The target is a plasmid stabilization protein from Acidobacteriota.

Target sequence: MSQTSSPAHTKVAFKILFTEDALIDLEIILDYIRADDPEAAARFGNALLNHIELLATFPHIGAPVKQRKRVRKVLHTPVRIYYRIHEAKQIIEILHFWHTARQEPNF

Starting binder sequence: MARKKRISLEELRRLFKLGAEAFAIARKELPRGKIYDSFDELSGKEAKALGKAAKIFRDKAGYDDEEIAEYLRFLGVNPKLLYKIKERFLSQ

Folding the sequences together gives this model.
């Protein structure tokens, strides 16, 4: 008998891991917000994690980063999220959180 | 500084919740913008609130001393004061 599959979700979802550098970056960003408004910091942090969770389903939604294989970037204003896709392992590795400055991070 | 291992999204969400709880307990007594460079600058209430927050980080979040000291910094408390807080409130 025929089976119906969702056309939007044919892949196994990626696991998301945060690197030490990403955790340091995130802590700094949230602490800046928390100094003025702890509730805003909590809301921003949760919204940021919800955005990152979408990468488990849509790993290629971010734009490529020049000269960095498998690295992509997405914007969660005012923070840019840099991540690496490990296709074989089905892992997304969050590398950095970067306030939108004019200069991109050096990895 | 000691390396932190990579963590999952689920674990980070858990740590966010515990951090918010601990921070709220401490912030109930410690005003924003005040800097504490010696233990004598903490009132009894302020020191107790820091002790409660530190217990959450140690016992529920599994943080080591460096991680707890960093949260003290965000509360305006010199990280070196962790030693005194541990002696008074975490020796058990």

All structures and outcomes here come from computer predictions of the interface, and none has been confirmed by experiment.

## Arg13 to Ala

What happens when Arg13, in the binder's first helix, is cut back to Ala? The mutant ranks worse than the starting design, which remains the current lead. Arg13 lies against target Leu49, hydrogen-bonds to Asn50 and forms a salt bridge with Glu53. The mutant cannot be placed reliably on the target, perhaps because a methyl group reaches none of these partners.

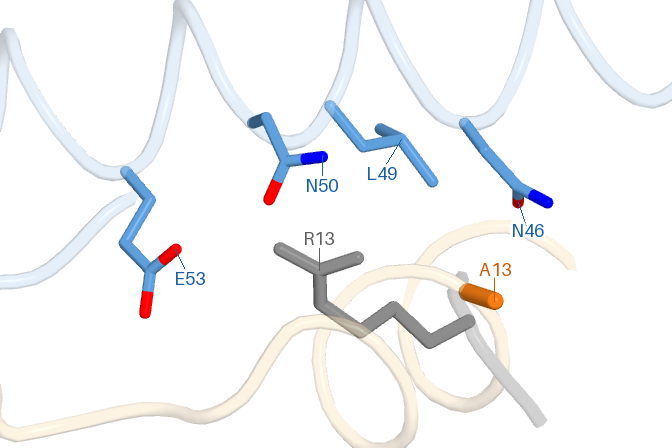
Arg13 to Ala, with the old side chain in gray, the new one in orange, and target Asn46, Leu49, Asn50 and Glu53 in blue. Only one of the repeated predictions is pictured each time, with dashes for its possible hydrogen bonds; the text counts only contacts that most of the models share.

## Arg13 to His

Can His stand in for the same arginine? This substitution is predicted to be severely damaging. No dependable binding geometry emerges. His can form hydrogen bonds, but its short, rigid side chain may be unable to follow the path that Arg takes across target Leu49.

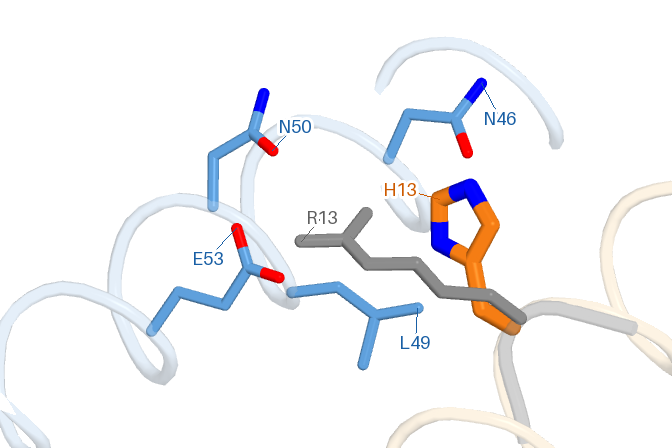
Arg13 to His, beside target Asn46, Leu49, Asn50 and Glu53.

## Leu12 to Val

How does the binder respond when the neighboring Leu12 shrinks to Val? The change is predicted to be neutral, and the current lead stays. Leu12 sits against a hydrophobic patch of target Phe18, Leu23 and Leu49. Val loses Leu23 but keeps the other two, which appears to be enough.

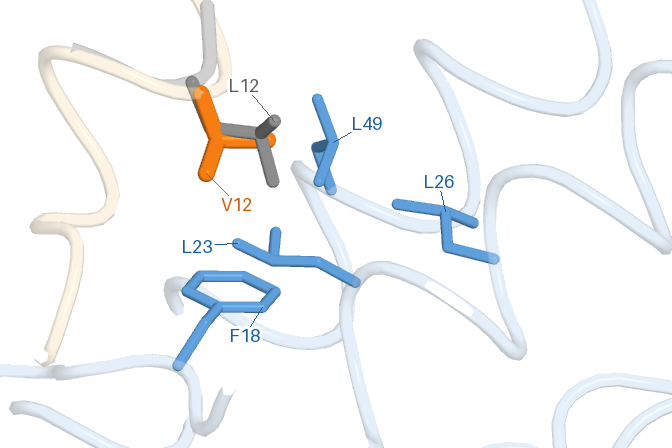
Leu12 to Val, with target Phe18, Leu23, Leu26 and Leu49.

## Leu12 to Asp

What if Leu12 becomes Asp instead? The mutant ranks far worse. Its position on the target is uncertain, but a likely cause is the cost of burying a carboxylate against target Phe18, Leu23 and Leu49, whose side chains cannot replace the water it would shed.

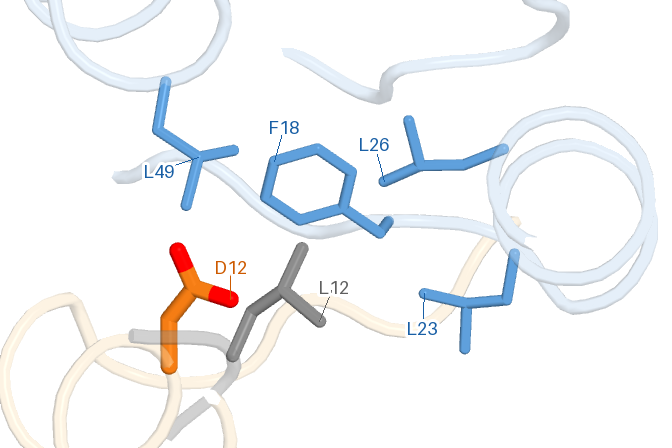
Leu12 to Asp, laid onto the earlier design's pose, with target Phe18, Leu23, Leu26 and Leu49.

## Leu9 to Tyr

Does Tyr suit the place of Leu9, at the start of the binder's first helix? It is predicted to be strongly deleterious. Leu9 makes a backbone hydrogen bond with target Ile16 and nestles among Ile16, Phe18, Leu49 and Glu53. The mutant has no trustworthy docked structure. The larger ring may crowd this site and disturb the backbone pairing.

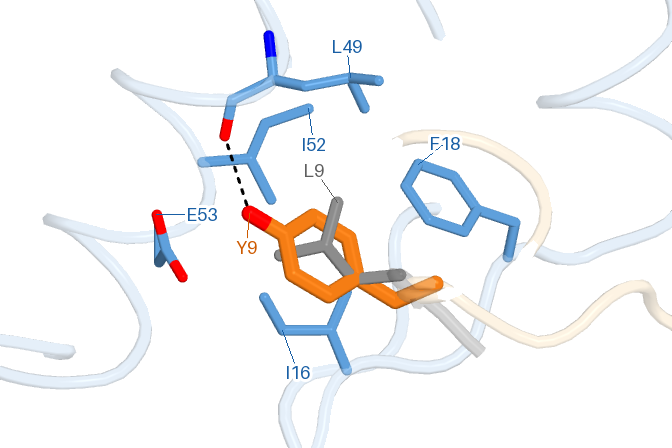
Leu9 to Tyr, among target Ile16, Phe18, Leu49, Ile52 and Glu53.

## Arg32 to His

What does changing Arg32 to His do in a binder loop? The predicted effect is neutral, so it is not kept. Arg32 only grazes target Ala35 and Asp36, while His rests on Ala35. Trading one light contact for another seems to matter little.

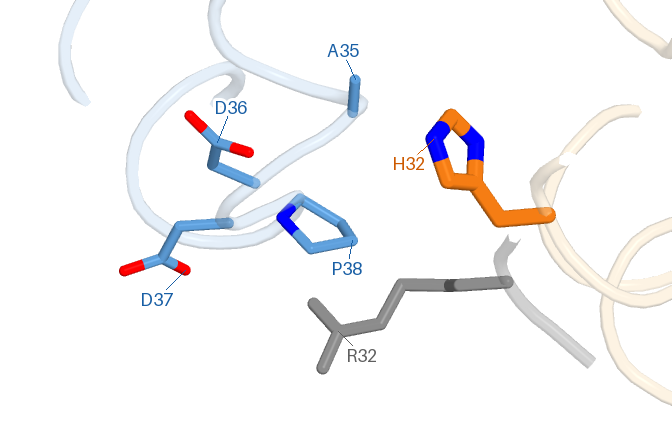
Arg32 to His, near target Ala35, Asp36, Asp37 and Pro38.

## Lys4 to Arg

Does it matter if Lys4, in the binder's opening loop, becomes Arg? The mutant ranks level with the current lead, which stays. The backbone hydrogen bond from Lys4 to target Glu20 disappears, and Arg finds no lasting partner. Binder Arg13 meanwhile gains a hydrogen bond to the backbone of target Leu49, so the lost bond may be either minor or offset.

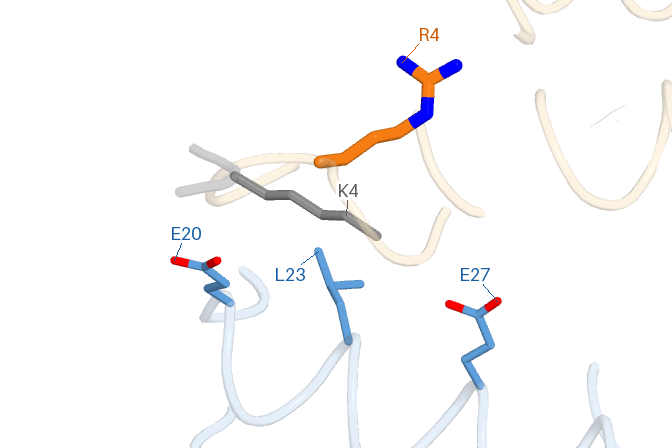
Lys4 to Arg, with target Glu20, Leu23 and Glu27.

## Leu12 to Gln

How does uncharged Gln fare in place of binder Leu12? It is predicted to be highly damaging. The packing against target Phe18, Leu23 and Leu49 gives way to an uncertain complex. Taken with Val and Asp, this suggests that the patch disfavors polar groups even when they carry no charge.

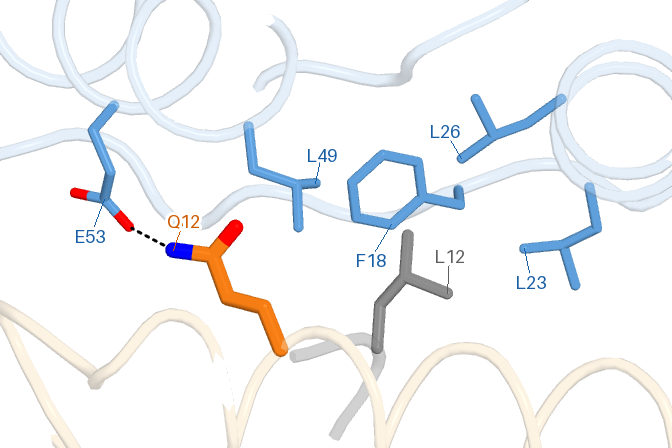
Leu12 to Gln, beside target Phe18, Leu23, Leu26, Leu49 and Glu53.

## Ser8 to Asn

What follows when Ser8, in the binder's first strand, becomes Asn? The mutant ranks worse. Ser8 only brushes target Ile16, Leu17 and Phe18, and the mutant cannot be docked with confidence, so the contacts do not explain the result. One possibility is that Asn disturbs binder Ile7 and Leu9, which both pair with the target's backbone.

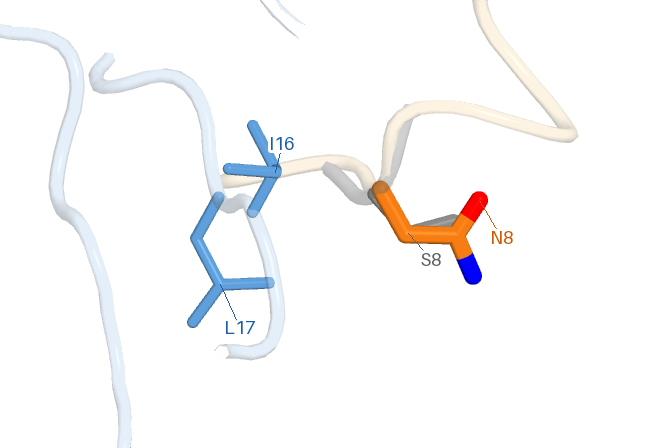
Ser8 to Asn, next to target Ile16 and Leu17.

## Phe74 to Tyr

In the binder's third helix, what does changing Phe74 to Tyr bring? The added hydroxyl is predicted to be tolerated, without displacing the current lead. Phe74 touches target Glu27 and Asp31. Tyr gives up Glu27 but keeps Asp31 and hydrogen-bonds to it, a bond that may do little more than replace one to water.

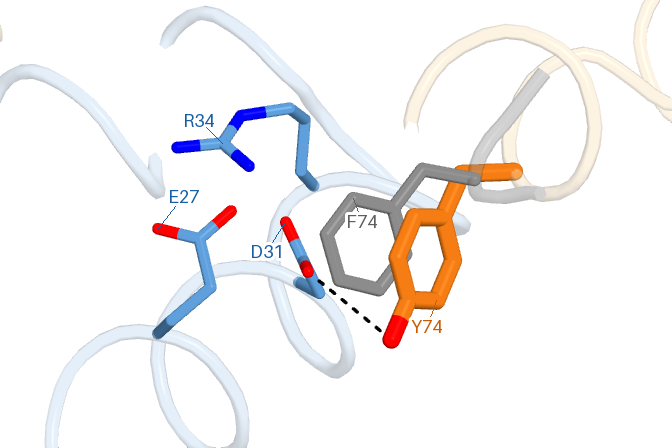
Phe74 to Tyr, with target Glu27, Asp31 and Arg34.

## Phe16 to Tyr

And what of Phe16 to Tyr, in the binder's first helix? This mutant ranks about the same and is set aside. Phe16 lies across target Leu26, Leu30, Gly45 and Leu49. Tyr loses Gly45 but still meets the leucines, so the ring probably does much the same job.

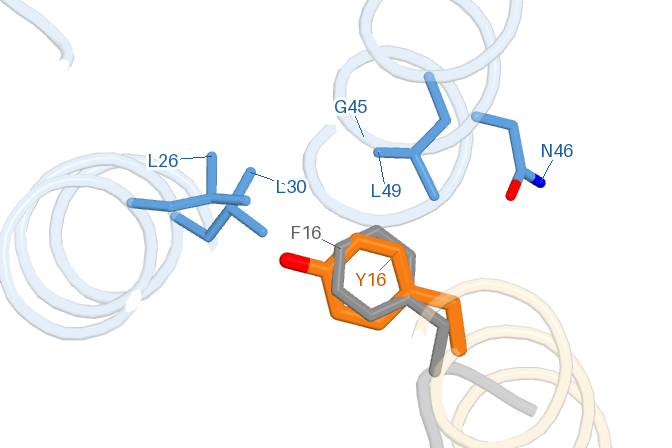
Phe16 to Tyr, against target Leu26, Leu30, Gly45, Asn46 and Leu49.

## Phe16 to Asn

Can the smaller Asn take over from Phe16? The substitution is predicted to be deleterious. Asn may surrender the ring's contacts with the target leucines without gaining anything in return, although no reliable structure is available to check this.

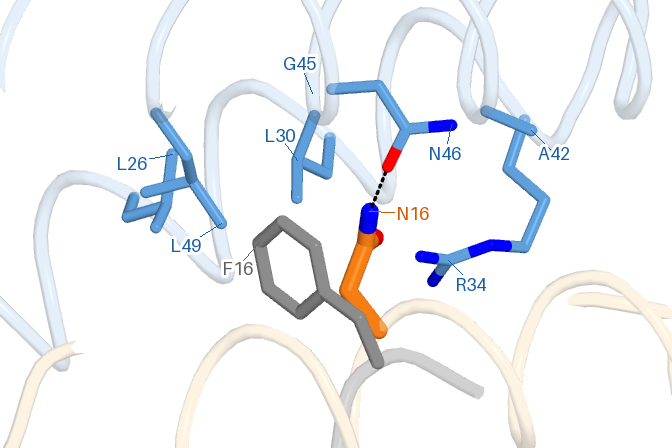
Phe16 to Asn, with target residues including Leu26, Leu30, Arg34 and Leu49.

## Arg13 to Gln

What happens if binder Arg13 loses its charge by becoming Gln? The change is predicted to be neutral, and Arg stays in the current lead. Gln keeps the contact with target Leu49 but has neither the hydrogen bond to Asn50 nor the salt bridge with Glu53. Reaching Leu49 therefore seems more important than either polar interaction.

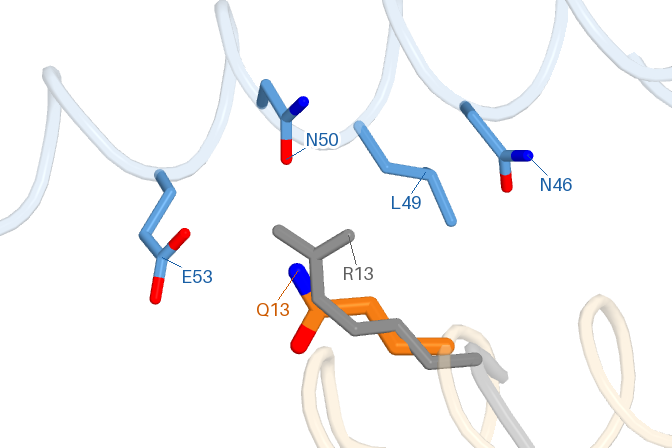
Arg13 to Gln, near target Asn46, Leu49, Asn50 and Glu53.

## Arg13 to Asn

How does Arg13 to Asn compare, with the same amide on a shorter stem? It ranks far worse than the current lead. The complex is poorly defined, but the series suggests that a long, flexible side chain is needed to cover target Leu49. Asn and His may fare worse than Ala because they also hold polar atoms close to that leucine.

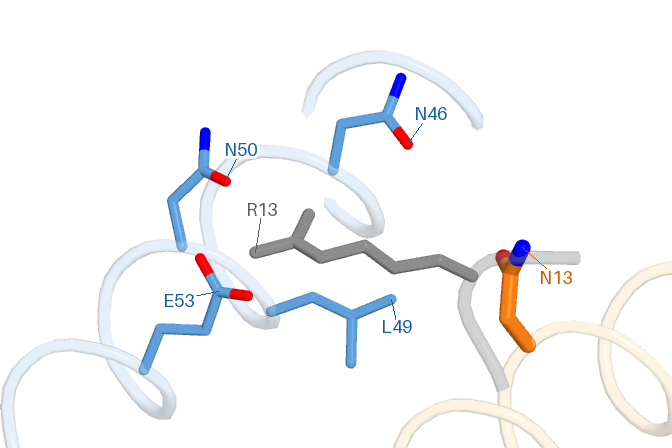
Arg13 to Asn, with target Asn46, Leu49, Asn50 and Glu53.

## Leu12 to Met

What does Met do in place of binder Leu12? It is predicted to be beneficial, and this mutant becomes the current lead. Met keeps target Phe18 and Leu23 and exchanges Leu49 for Leu26. Like Leu and Val it is nonpolar, and its longer, unbranched chain may fit the patch more closely. Other contacts shift too: binder Phe16 gains target Ala42, while binder Phe23 loses target Arg34.

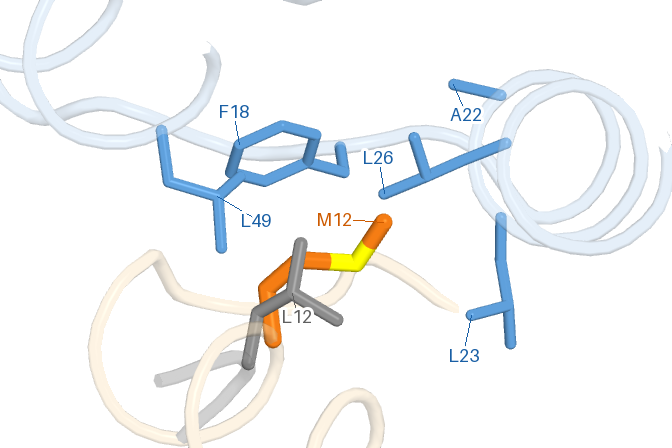
Leu12 to Met, among target Phe18, Ala22, Leu23, Leu26 and Leu49.

## Tyr71 to Lys

With Met12 in place, what comes of changing Tyr71 to Lys in the binder's third helix? The substitution is predicted to be strongly advantageous and is carried forward. Tyr71 merely rests against target Glu27, whereas Lys forms salt bridges with both Glu27 and Asp31. These acids lie one helical turn apart, so a single positive group can serve both. That pairing apparently outweighs the nearby like charge of target Arg34.

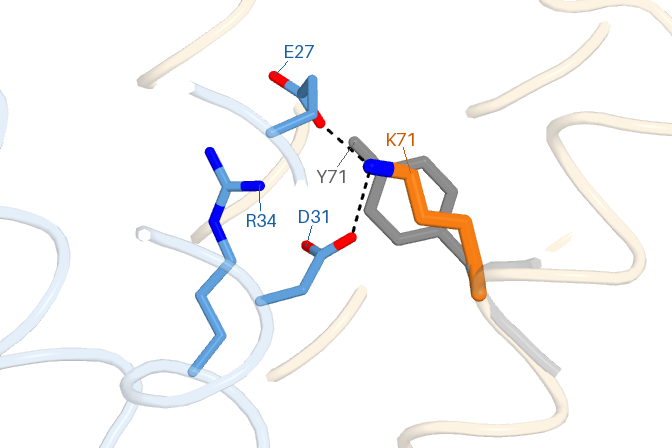
Tyr71 to Lys, with the old binder laid onto the new pose, beside target Glu27, Asp31 and Arg34.

## Phe16 to His

On a binder carrying Met12 and Lys71, how does Phe16 to His turn out? The mutant ranks better and takes over as the current lead. His keeps target Leu30 and Gly45, lets go of Leu26 and Leu49, and settles against Ala42 and Asn46, hydrogen-bonding to their backbones. It also hydrogen-bonds to target Arg34 through both side chain and backbone.

These polar partners plausibly repay the lost hydrophobic contact. Asn may have failed to engage them, though it was tried on a different background.

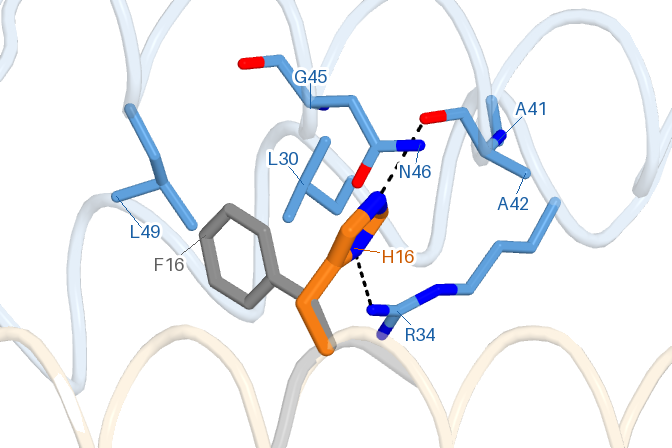
Phe16 to His, with target residues including Leu30, Arg34, Ala42, Gly45 and Asn46.

## His16 to Asp

What if the new His16 becomes Asp? This is predicted to be tolerated, with no gain, so His stays. Asp keeps the backbone hydrogen bond to target Arg34, forms a salt bridge with it and touches Gly45 and Leu49. The charge pair, which Asn cannot make, may offset the lost contacts with target Leu30, Ala42 and Asn46.

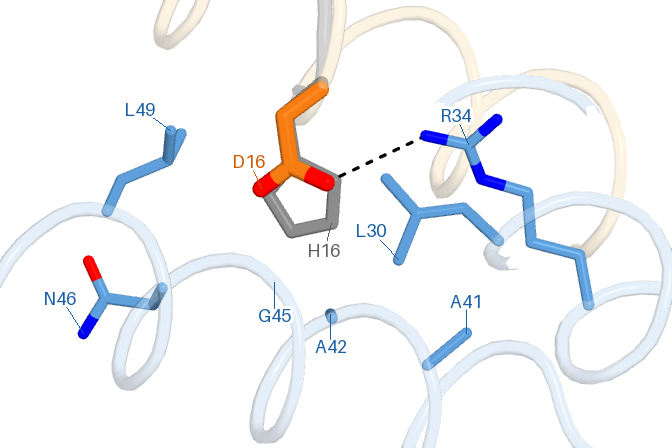
His16 to Asp, with target residues including Leu30, Arg34, Gly45 and Leu49.

## What the predictions favor

The best design of the series carries Leu12 to Met, Tyr71 to Lys and Phe16 to His. It ranks far better than the start, and its interface is predicted with confidence.

Final binder sequence: MARKKRISLEEMRRLHKLGAEAFAIARKELPRGKIYDSFDELSGKEAKALGKAAKIFRDKAGYDDEEIAEKLRFLGVNPKLLYKIKERFLSQ

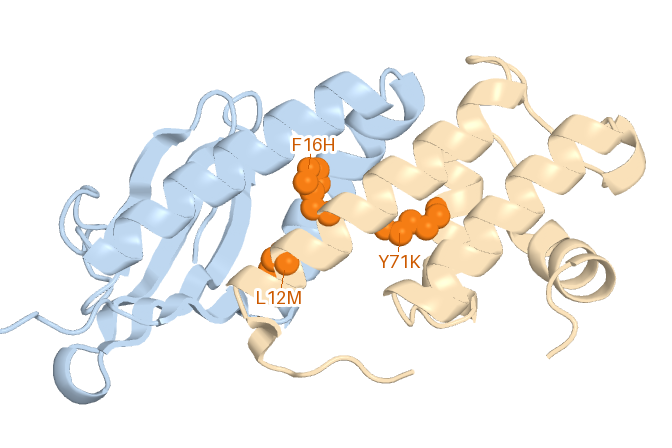
The final complex, with the target in pale blue, the binder in pale orange, and the substituted Met12, His16 and Lys71 as orange spheres.

The predictions favor a binder that pairs its backbone with the target's strand, as Ile7 does with target Phe18, and covers the adjoining hydrophobic surface of Phe18, Leu23, Leu26 and Leu49. On the binder, this calls for Leu at position 9 and a nonpolar residue at position 12, with Met the best of those tried. Position 13 prefers a long, flexible side chain, Arg or Gln, that reaches target Leu49.

Beyond that patch, the predictions reward polar groups with well-placed partners. Binder position 16 accepts Phe or Tyr but does better with His or Asp engaging target Arg34. The largest single gain comes from Lys at position 71, facing target Glu27 and Asp31. The substitutions tried at binder positions 4, 32 and 74 make little difference.

The predictions disfavor Asp or Gln at binder position 12, bulky Tyr at position 9, the shorter Ala, Asn or His at position 13, and Asn at position 8 or 16.